The target is maleylacetoacetate isomerase: MSATVARLIKPVLYGYYRSSCSWRVRIAFALKGIEYEQKPINLIKDGGQQLTDQFKAINPMQQVPAVSIDGITLSQSLAIIQYIEETRPEPRLLPADPMQRAHVRIICDIIASGIQPLQNLYVLQKIGEDKVQWAQHFINRGFQALEPVLKETAGKYCVGDEISMADICLVPQVYNADRFKVDMTQYPTIRRLNQTLVEIEAFKASHPSRQPDTPDDLRL

The starting binder is a 93-residue minibinder: MSLEDLDLTDEQRAFLEGNREERKAQAREDLEKDPKNEEARFLLAASFALEVYEDIMKKGGSEEAFRAYMDEEIEQRELDGLNTSGLERVLGR

Backbone model:
């Protein structure tokens, strides 16, 4: 199948409505104006649908998100978003200026490598009774570092006045912080940025309450 | 536990057994109009639970698997600060 023909096929997101990493990819698709199909992988139902041999064949890490796009299957939300950025360049999610681009990646790596993985379901299951305190601790540790970084980089958004991959990572991480009852009054820059971003249509439409697999009583 | 253990009115049972999609749309409108409409929320939660139960049983699952999923869903909602009252009522809690 040629690359041109493959790009006519609608992307498929293997995700879960409340997964913060799946939400990053939904935001990226929405910001790019890309229509996609969702195939829900419920992380709770049937002992975890991500644990089936069928899903392991799609992603050996047995995690969401995974994306079928352009005739290939990709995993890891930041890799997926950067592939989308490189193949569908407008509107930009990474600044053209290398210095601004580095700041976007610093923010993304703090979140995606330093904060969110410690709240993955399999980690919380291993921790057990202390999972709320565990999550609170590492979110606070990460936000204590992220706040001064954002104080230096932020304009209207995380890095300057244009939406970037940093904003795509931030909003789902604040959702996780609220989930674990983190006191956000300590992080005024993070709070302000999140308040701005959640009003944007791409972030609203991609919200966990508005997905095909959102339970009926939680759907907005 | 099964949904027939619930203390349902004839209208609530008809909702769960009848024209489900049309009735879900009405309950969703009622809830949008009044977010404190506990009966509309309960009906939507019961519809969700029923659809989950049907899917689990179709795939050869068990009532124990259904209850385990509902318990975990409630726990995750409590962590997220999301509404659990409808599902708790469905499960008789």
């Amino acid at each position: 199948m040629s690359a041109t023909v493959a790009r006519l096929i609608k992307p498929v997101l293997y995700g879960y409505y409340r997964s913060s990493c799946s939400w990053r990819v939904r935001i990226a698709f929405a910001l790019k104006g890309i229509e996609y199909e969702q195939k829900p992988i419920n992380l709770i139902k049937d002992g975890g649908q991500q644990l089936t041999d069928q899903f392991k064949a799609i992603n050996p890490m047995q995690q969401v998100p995974a994306v079928s796009i352009d005739g290939i299957t990709l995993s890891q939300s930041l890799a997926i978003i950067q592939y989308i950025e490189e193949t569908r360049p407008e509107p930009r999610l990474l600044p053209a200026d290398p210095m601004q681009r580095a700041h976007v990646r610093i923010i993304c790596d703090i979140i995606a490598s330093g904060i969110q993985p410690l709240q993955n379901l399999y980690v919380l299951q291993k921790i057990g009774e202390d999972k709320v305190q565990w999550a609170q601790h590492f979110i606070n540790r990460g936000f204590q570092a992220l706040e001064p970084v954002l104080k230096e980089t932020a304009g209207k958004y995380c890095v300057g006045d244009e939406i970037s991959m940093a904003d795509i990572c931030l909003v789902p991480q604040v959702y996780n912080a609220d989930r674990f009852k983190v006191d956000m009054t300590q992080y005024p820059t993070i709070r302000r940025l999140n308040q701005t971003l959640v009003e944007i249509e791409a972030f609203k439409a991609s919200h966990p309450s508005r997905q095909p697999d959102t339970p009926d009583d939680l759907r907005l | 536990m099964s949904l027939e253990d619930l203390d349902l009115t004839d209208e609530q049972r008809a909702f769960l057994e009848g024209n489900r999609e049309e009735r879900k749309a009405q309950a969703r409108e009622d809830l949008e109009k009044d977010p404190k409409n506990e009966e509309a929320r309960f009906l939507l939660a019961a519809s969700f639970a029923l659809e989950v139960y049907e899917d689990i049983m179709k795939k050869g699952g068990s009532e124990e698997a259904f209850r385990a999923y509902m318990d975990e869903e409630i726990e995750q909602r409590e962590l997220d600060g999301l509404n659990t009252s409808g599902l708790e009522r469905v499960l008789g809690r």

The site on the target combines loop residues R18, N42 and I44 to D46, helical residues K131, R179 and F180, and the tail from P215 to L220. The binder faces it mainly with helices 2, 3 and 4. All structures and binding effects here are computed predictions, not laboratory measurements. Each variant is built on, and compared with, the best design so far, called the baseline.

## Variant 1: V52E and Y69E

Binder V52 grazes target K45, while binder Y69 hydrogen-bonds to target N42 and rests against I44 and K45. With V52E and Y69E, the predicted verdict is little change, and the baseline stays. E52 forms a salt bridge with target K45, but E69 gives up target N42 and I44 and lies near the like-charged D46. Gains and losses may cancel.

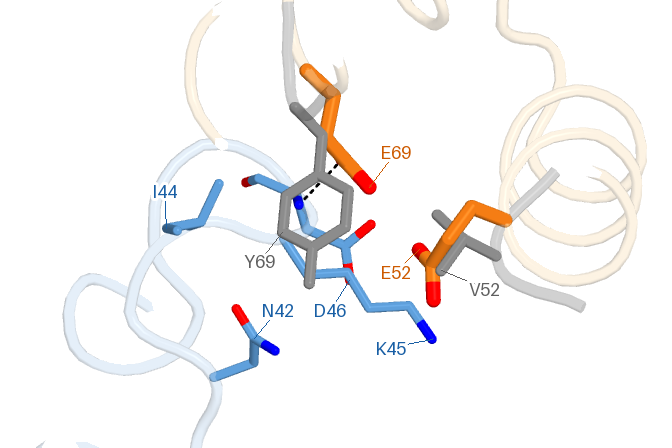
Y69E and V52E near target N42, I44, K45 and D46, with old side chains gray, new ones orange and target residues blue. Only one of the repeated predictions is pictured each time, with dashes for its possible hydrogen bonds; the text follows the consensus of the predictions, so the two can differ.

## Variant 2: L82A and N83S

In a binder loop, L82 packs against target L218 and N83 brushes it. The L82A/N83S variant is predicted to enhance affinity and becomes the baseline. Both smaller residues keep those contacts, while binder Q76 gains target R18, L79 gains target R179, and K59 pairs with target D46. A less bulky loop may let helix 4 settle more closely.

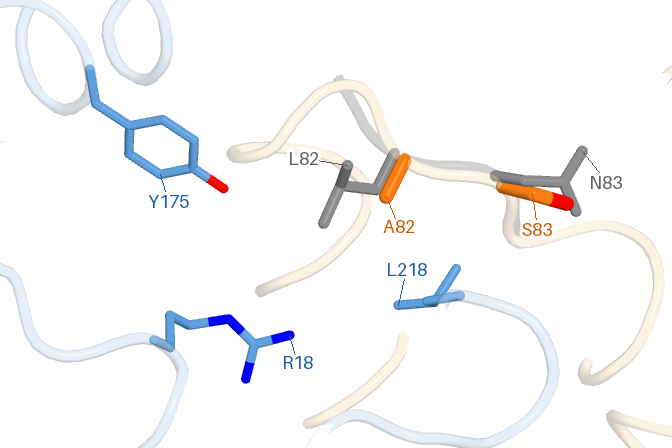
L82A and N83S with target R18, Y175 and L218.

## Variant 3: R28F and R41W

Binder R28 pairs with target D216 and hydrogen-bonds to the tail's backbone, as binder R41 does at target D217. Predicted binding with R28F and R41W trails the baseline. The rings lie against target D216 and D217 but lose the polar bonds, suggesting that packing alone serves this acidic stretch poorly.

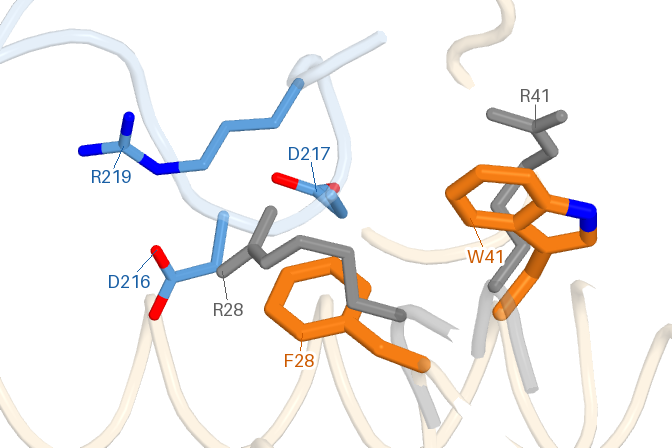
R28F and R41W with target D216, D217 and R219.

## Variant 4: R41M and Y69F

Binder R41 bonds to the target D217 backbone, and the hydroxyl-bearing Y69 bonds to target N42. Introducing R41M and Y69F lowers predicted affinity. M41 hardly reaches the target, and F69 keeps its packing without the hydrogen bond. Since variant 1 tolerates losing the bond to target N42, R41M is the likelier cause.

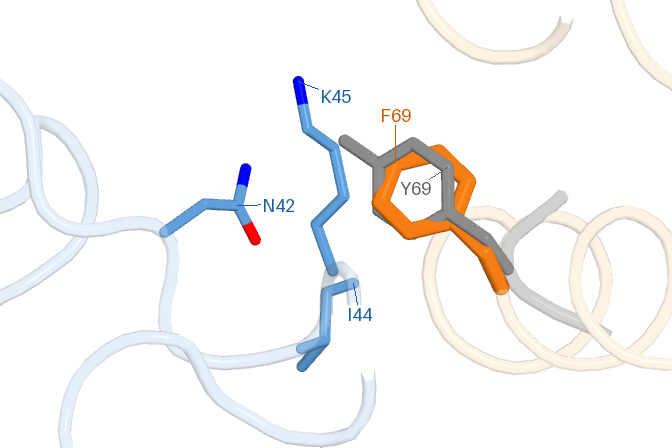
Y69F with target N42, I44 and K45.

## Variant 5: R77F and E78N

On helix 4, binder R77 pairs with target D217 and packs against L218, close to the like-charged R18. Binder E78 just reaches target K181. The binder with R77F and E78N is a far weaker predicted hit than the baseline. No reliable complex emerges, so contacts cannot explain the result, although a rigid ring may fit badly where a flexible chain lay.

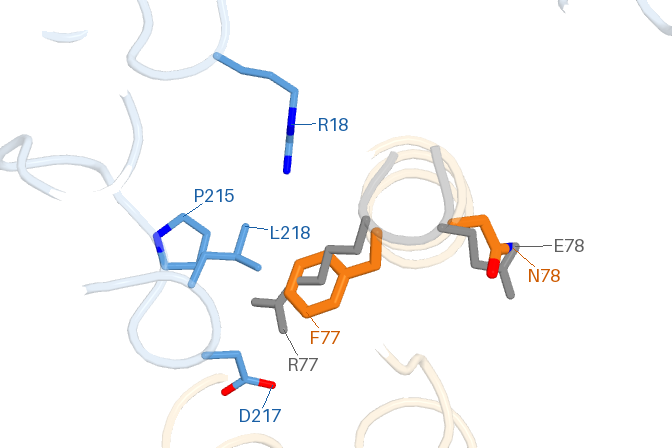
R77F and E78N with target R18, P215, D217 and L218.

## Variant 6: R28K and L44S

Binder R28 bonds to target D216 and R219, and binder L44 covers target D216 and D217. In the R28K/L44S variant, predicted recognition is poorer. K28 makes no lasting contact, S44 touches only target D217, and binder R41 loses its backbone bond. Positive charge alone seems insufficient, perhaps because the tail needs arginine's reach or leucine's support.

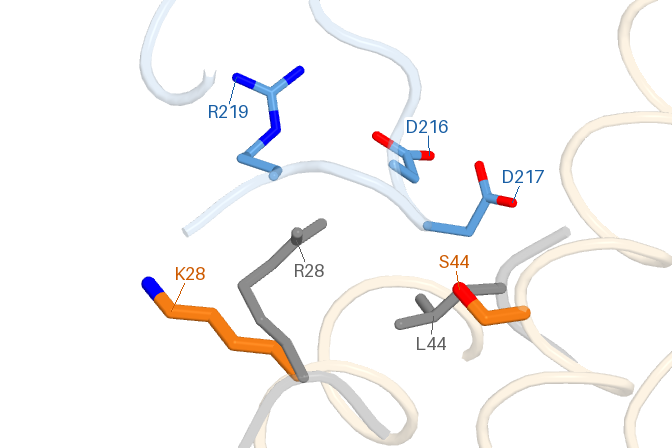
L44S and R28K with target D216, D217 and R219.

## Variant 7: E51D, D55L and L79V

Binder E51 sits near the like-charged target D216, D55 pairs with target K45, and L79 lies on target R179 and F180. With E51D, D55L and L79V, the predicted verdict is severe impairment. The binder's placement becomes uncertain. Losing the salt bridge could contribute, as could valine's shorter reach and weaker preference for helices.

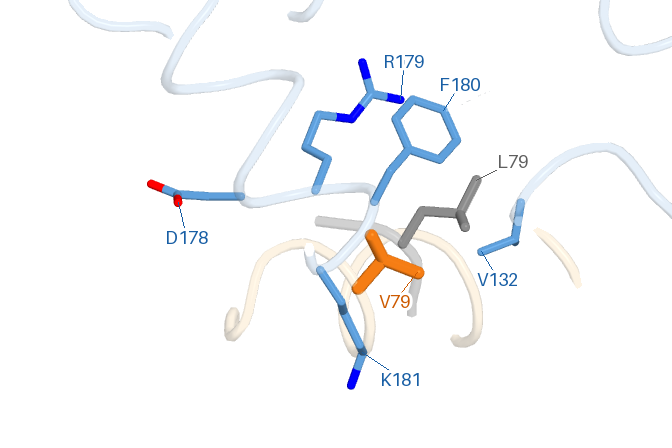
L79V with target V132, D178, R179, F180 and K181.

## Variant 8: V52A, I56T and R77M

Binder V52 and I56 skim target K45 and D46, respectively, while R77 contacts target D217 and L218. The V52A/I56T/R77M variant is predicted to enhance affinity and becomes the baseline. A52 and T56 make no stable contacts, and M77 keeps the packing on target L218. Binder R28 switches from target D216 to D217, and binder L31 and R41 engage target L220. Methionine may relieve repulsion from target R18, but the helix 3 mutations could equally supply the gain.

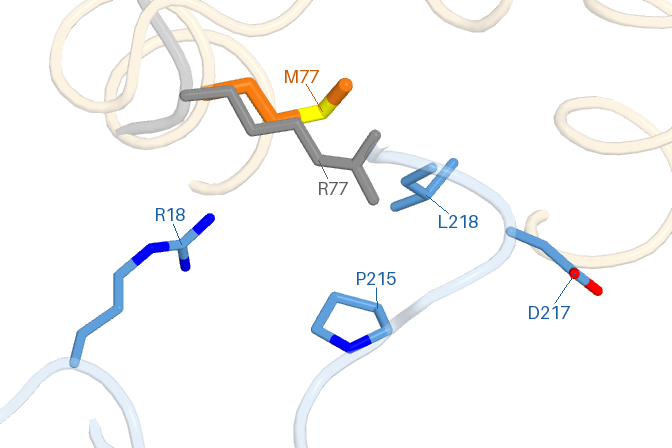
R77M with target R18, P215, D217 and L218.

## Variant 9: M77R and L87I

Binder M77 rests on target L218, whereas L87, in helix 5, has no regular target contact. Predicted binding with M77R and L87I surpasses the baseline, and both are carried forward. R77 recovers its salt bridge to target D217, binder K24 and R28 pair with target D216 again, and the L220 contacts disappear. I87 stays off the interface, so any contribution is probably indirect. The result suggests that removing arginine was not what helped variant 8.

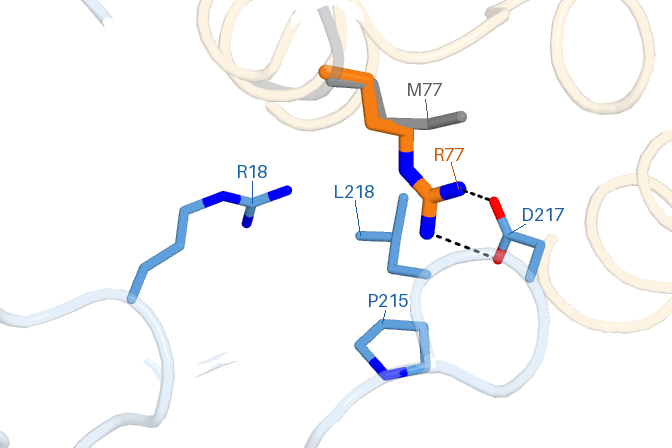
M77R with target R18, P215, D217 and L218.

## Variant 10: F48L, R77E and L79H

Binder F48 packs against target P215, R77 pairs with target D217, and L79 contacts target R179 to K181. Introducing F48L, R77E and L79H sharply lowers predicted affinity. No dependable arrangement is found. Glutamate would face the negative target D217, and the other mutations could weaken nonpolar packing, but their effects cannot be separated.

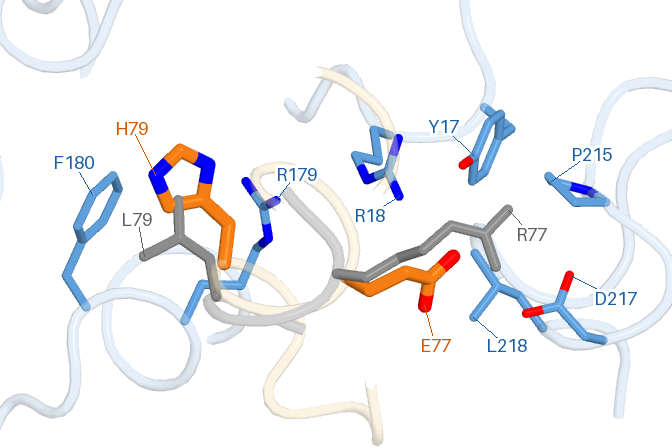
L79H and R77E laid onto the baseline pose, with target R18, R179, F180, D217 and L218.

## Variant 11: A65E, E72M and Q76E

Binder A65 has no persistent contact, E72 lies against target I44, and Q76 packs on target R18 and hydrogen-bonds to R179. The binder with A65E, E72M and Q76E is a comparable predicted hit, so the baseline stays. E65 remains unengaged, M72 keeps the packing, and E76 forms salt bridges with both target arginines. The cost of stripping water from the charges may offset their attraction.

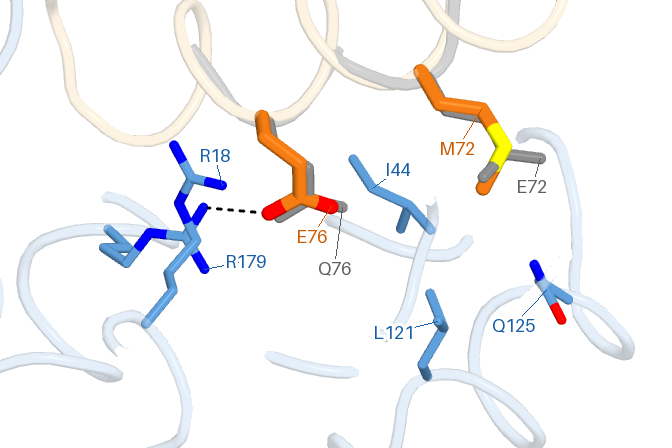
Q76E and E72M with target R18, I44 and R179.

## Variant 12: F48L and Y69R

Binder F48 covers target P215, and Y69 covers target I44 and K45. In the F48L/Y69R variant, predicted recognition is far poorer, with no trustworthy pose. Arginine could repel target K45. F48L also appears in variant 10, hinting that the ring against proline matters, though it is never tested alone.

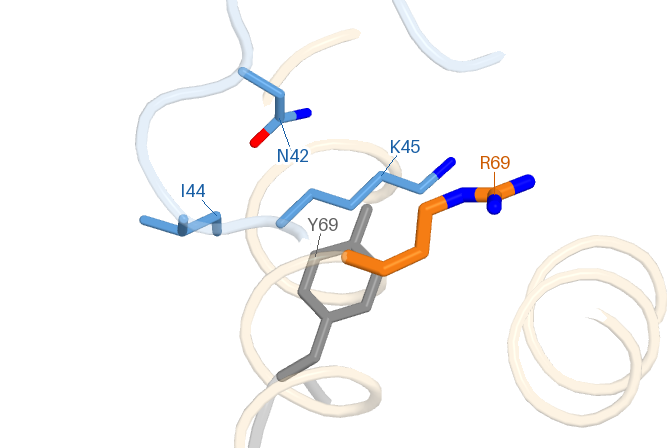
Y69R laid onto the baseline pose, with target N42, I44 and K45.

## Variant 13: D55N, E72D and D80A

Binder D55 pairs with target K45, E72 touches target I44, and D80 bridges target R18 and R179. With D55N, E72D and D80A, the predicted verdict is impairment. D72 keeps its packing, but N55 and A80 retain only glancing contacts. The lost salt bridges are the likely cost.

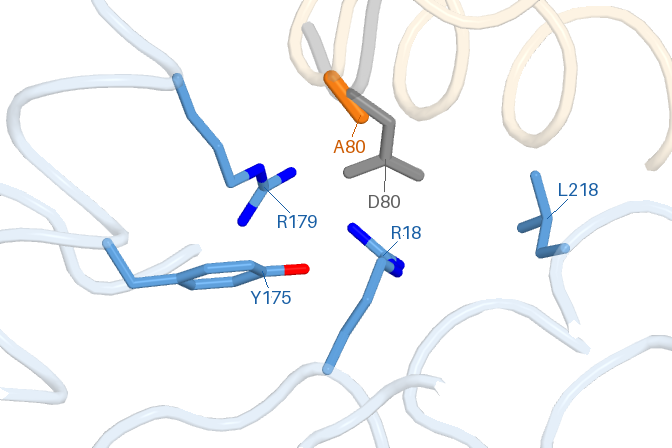
D80A with target R18, Y175, R179 and L218.

## Variant 14: E72D and Q76A

Binder E72 meets target I44, and Q76 bonds to target R179 through both side chain and backbone. The E72D/Q76A variant is predicted to roughly preserve affinity, leaving the baseline in place. D72 still meets target I44, and A76 keeps the backbone bond and the packing on target R18. The glutamine side chain appears dispensable, and the tolerance of E72D points to D55N or D80A in variant 13.

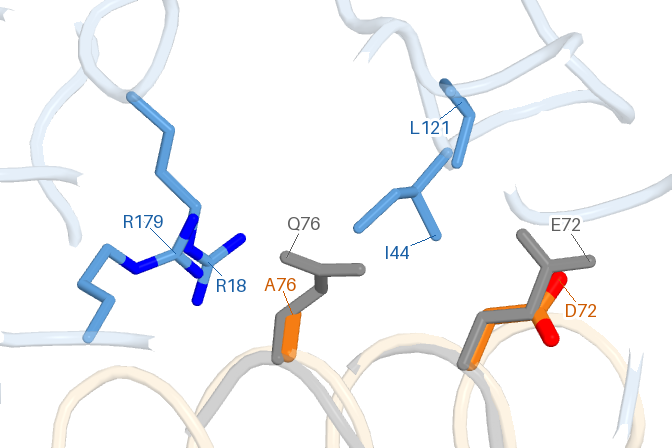
Q76A and E72D with target R18, I44, L121 and R179.

## Variant 15: Y69Q and L79W

Binder Y69 lies on target I44 and K45, and L79 on target R179 and F180. Predicted binding with Y69Q and L79W resembles that of the baseline, which is retained. W79 extends to target K131 and V132, but Q69 makes only light contact, and binder E73 loses its salt bridge to target R18. Extra packing in one place may offset losses elsewhere.

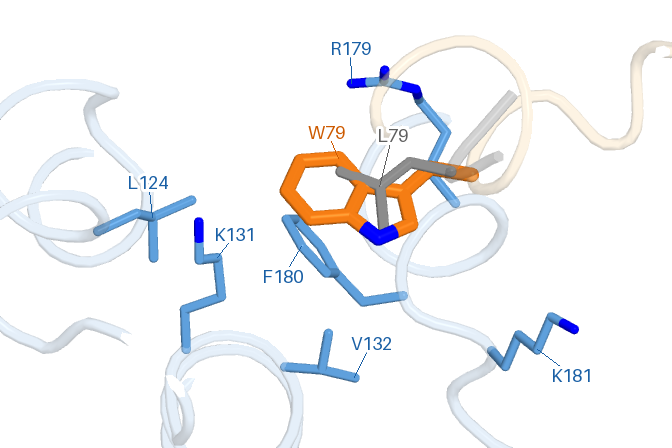
L79W with target K131, V132, R179 and F180.

## Variant 16: Y69I and R77G

Binder Y69 packs against target I44 and K45, while R77 holds target D217 and L218. Introducing Y69I and R77G greatly lowers predicted affinity, and the complex cannot be modelled with confidence. Glycine removes the side chain and may destabilize helix 4, although isoleucine could share the blame.

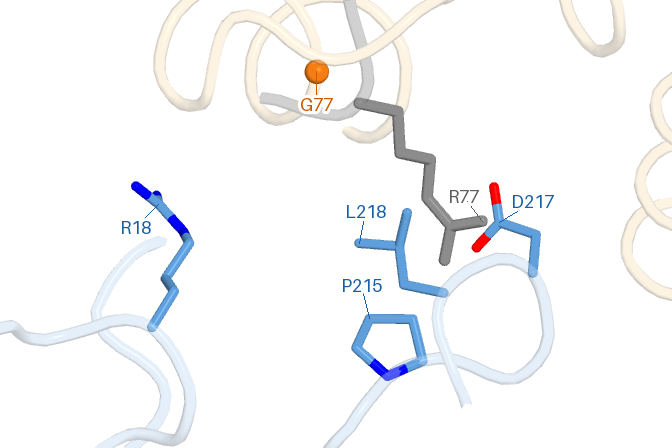
R77G with target R18, P215, D217 and L218.

## What the predictions favor

The best design is variant 9, which carries V52A, I56T, L82A, N83S and L87I. Its interface is confidently modelled, and it is predicted to bind far better than the start.

Its sequence is: MSLEDLDLTDEQRAFLEGNREERKAQAREDLEKDPKNEEARFLLAASFALEAYEDTMKKGGSEEAFRAYMDEEIEQRELDGASTSGIERVLGR

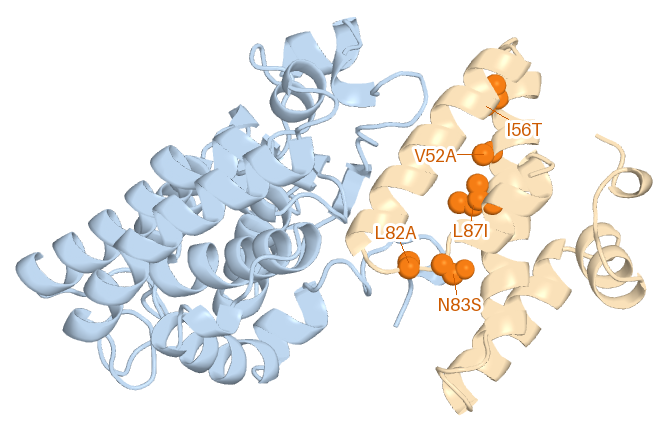
The final complex, with the target pale blue, the binder pale orange and side chains that differ from the start as orange spheres.

Because mutations come in groups, the preferences at single positions are inferences. Against the target's tail, the predictions favor binder K24, R28 and R41 for salt bridges and backbone hydrogen bonds, supported by nonpolar L44 and aromatic F48. Binder position 77 suits a long, flexible side chain that reaches target L218, with arginine also pairing with target D217.

The target's basic patches favor acidic partners: binder D55 for target K45, and binder D80 for target R18 and R179. Binder position 79 suits leucine or tryptophan against target R179 and F180. Positions 69, 72 and 76 accept more variety, and the gains accompany smaller residues at the margins, at 52, 56, 82 and 83.

The predictions argue against replacing binder R28, R41 or F48, neutralizing D55 and D80, or placing phenylalanine, glutamate or glycine at 77. Valine or histidine at 79 and arginine or isoleucine at 69 are also suspect, though each appears only alongside other disruptive candidates.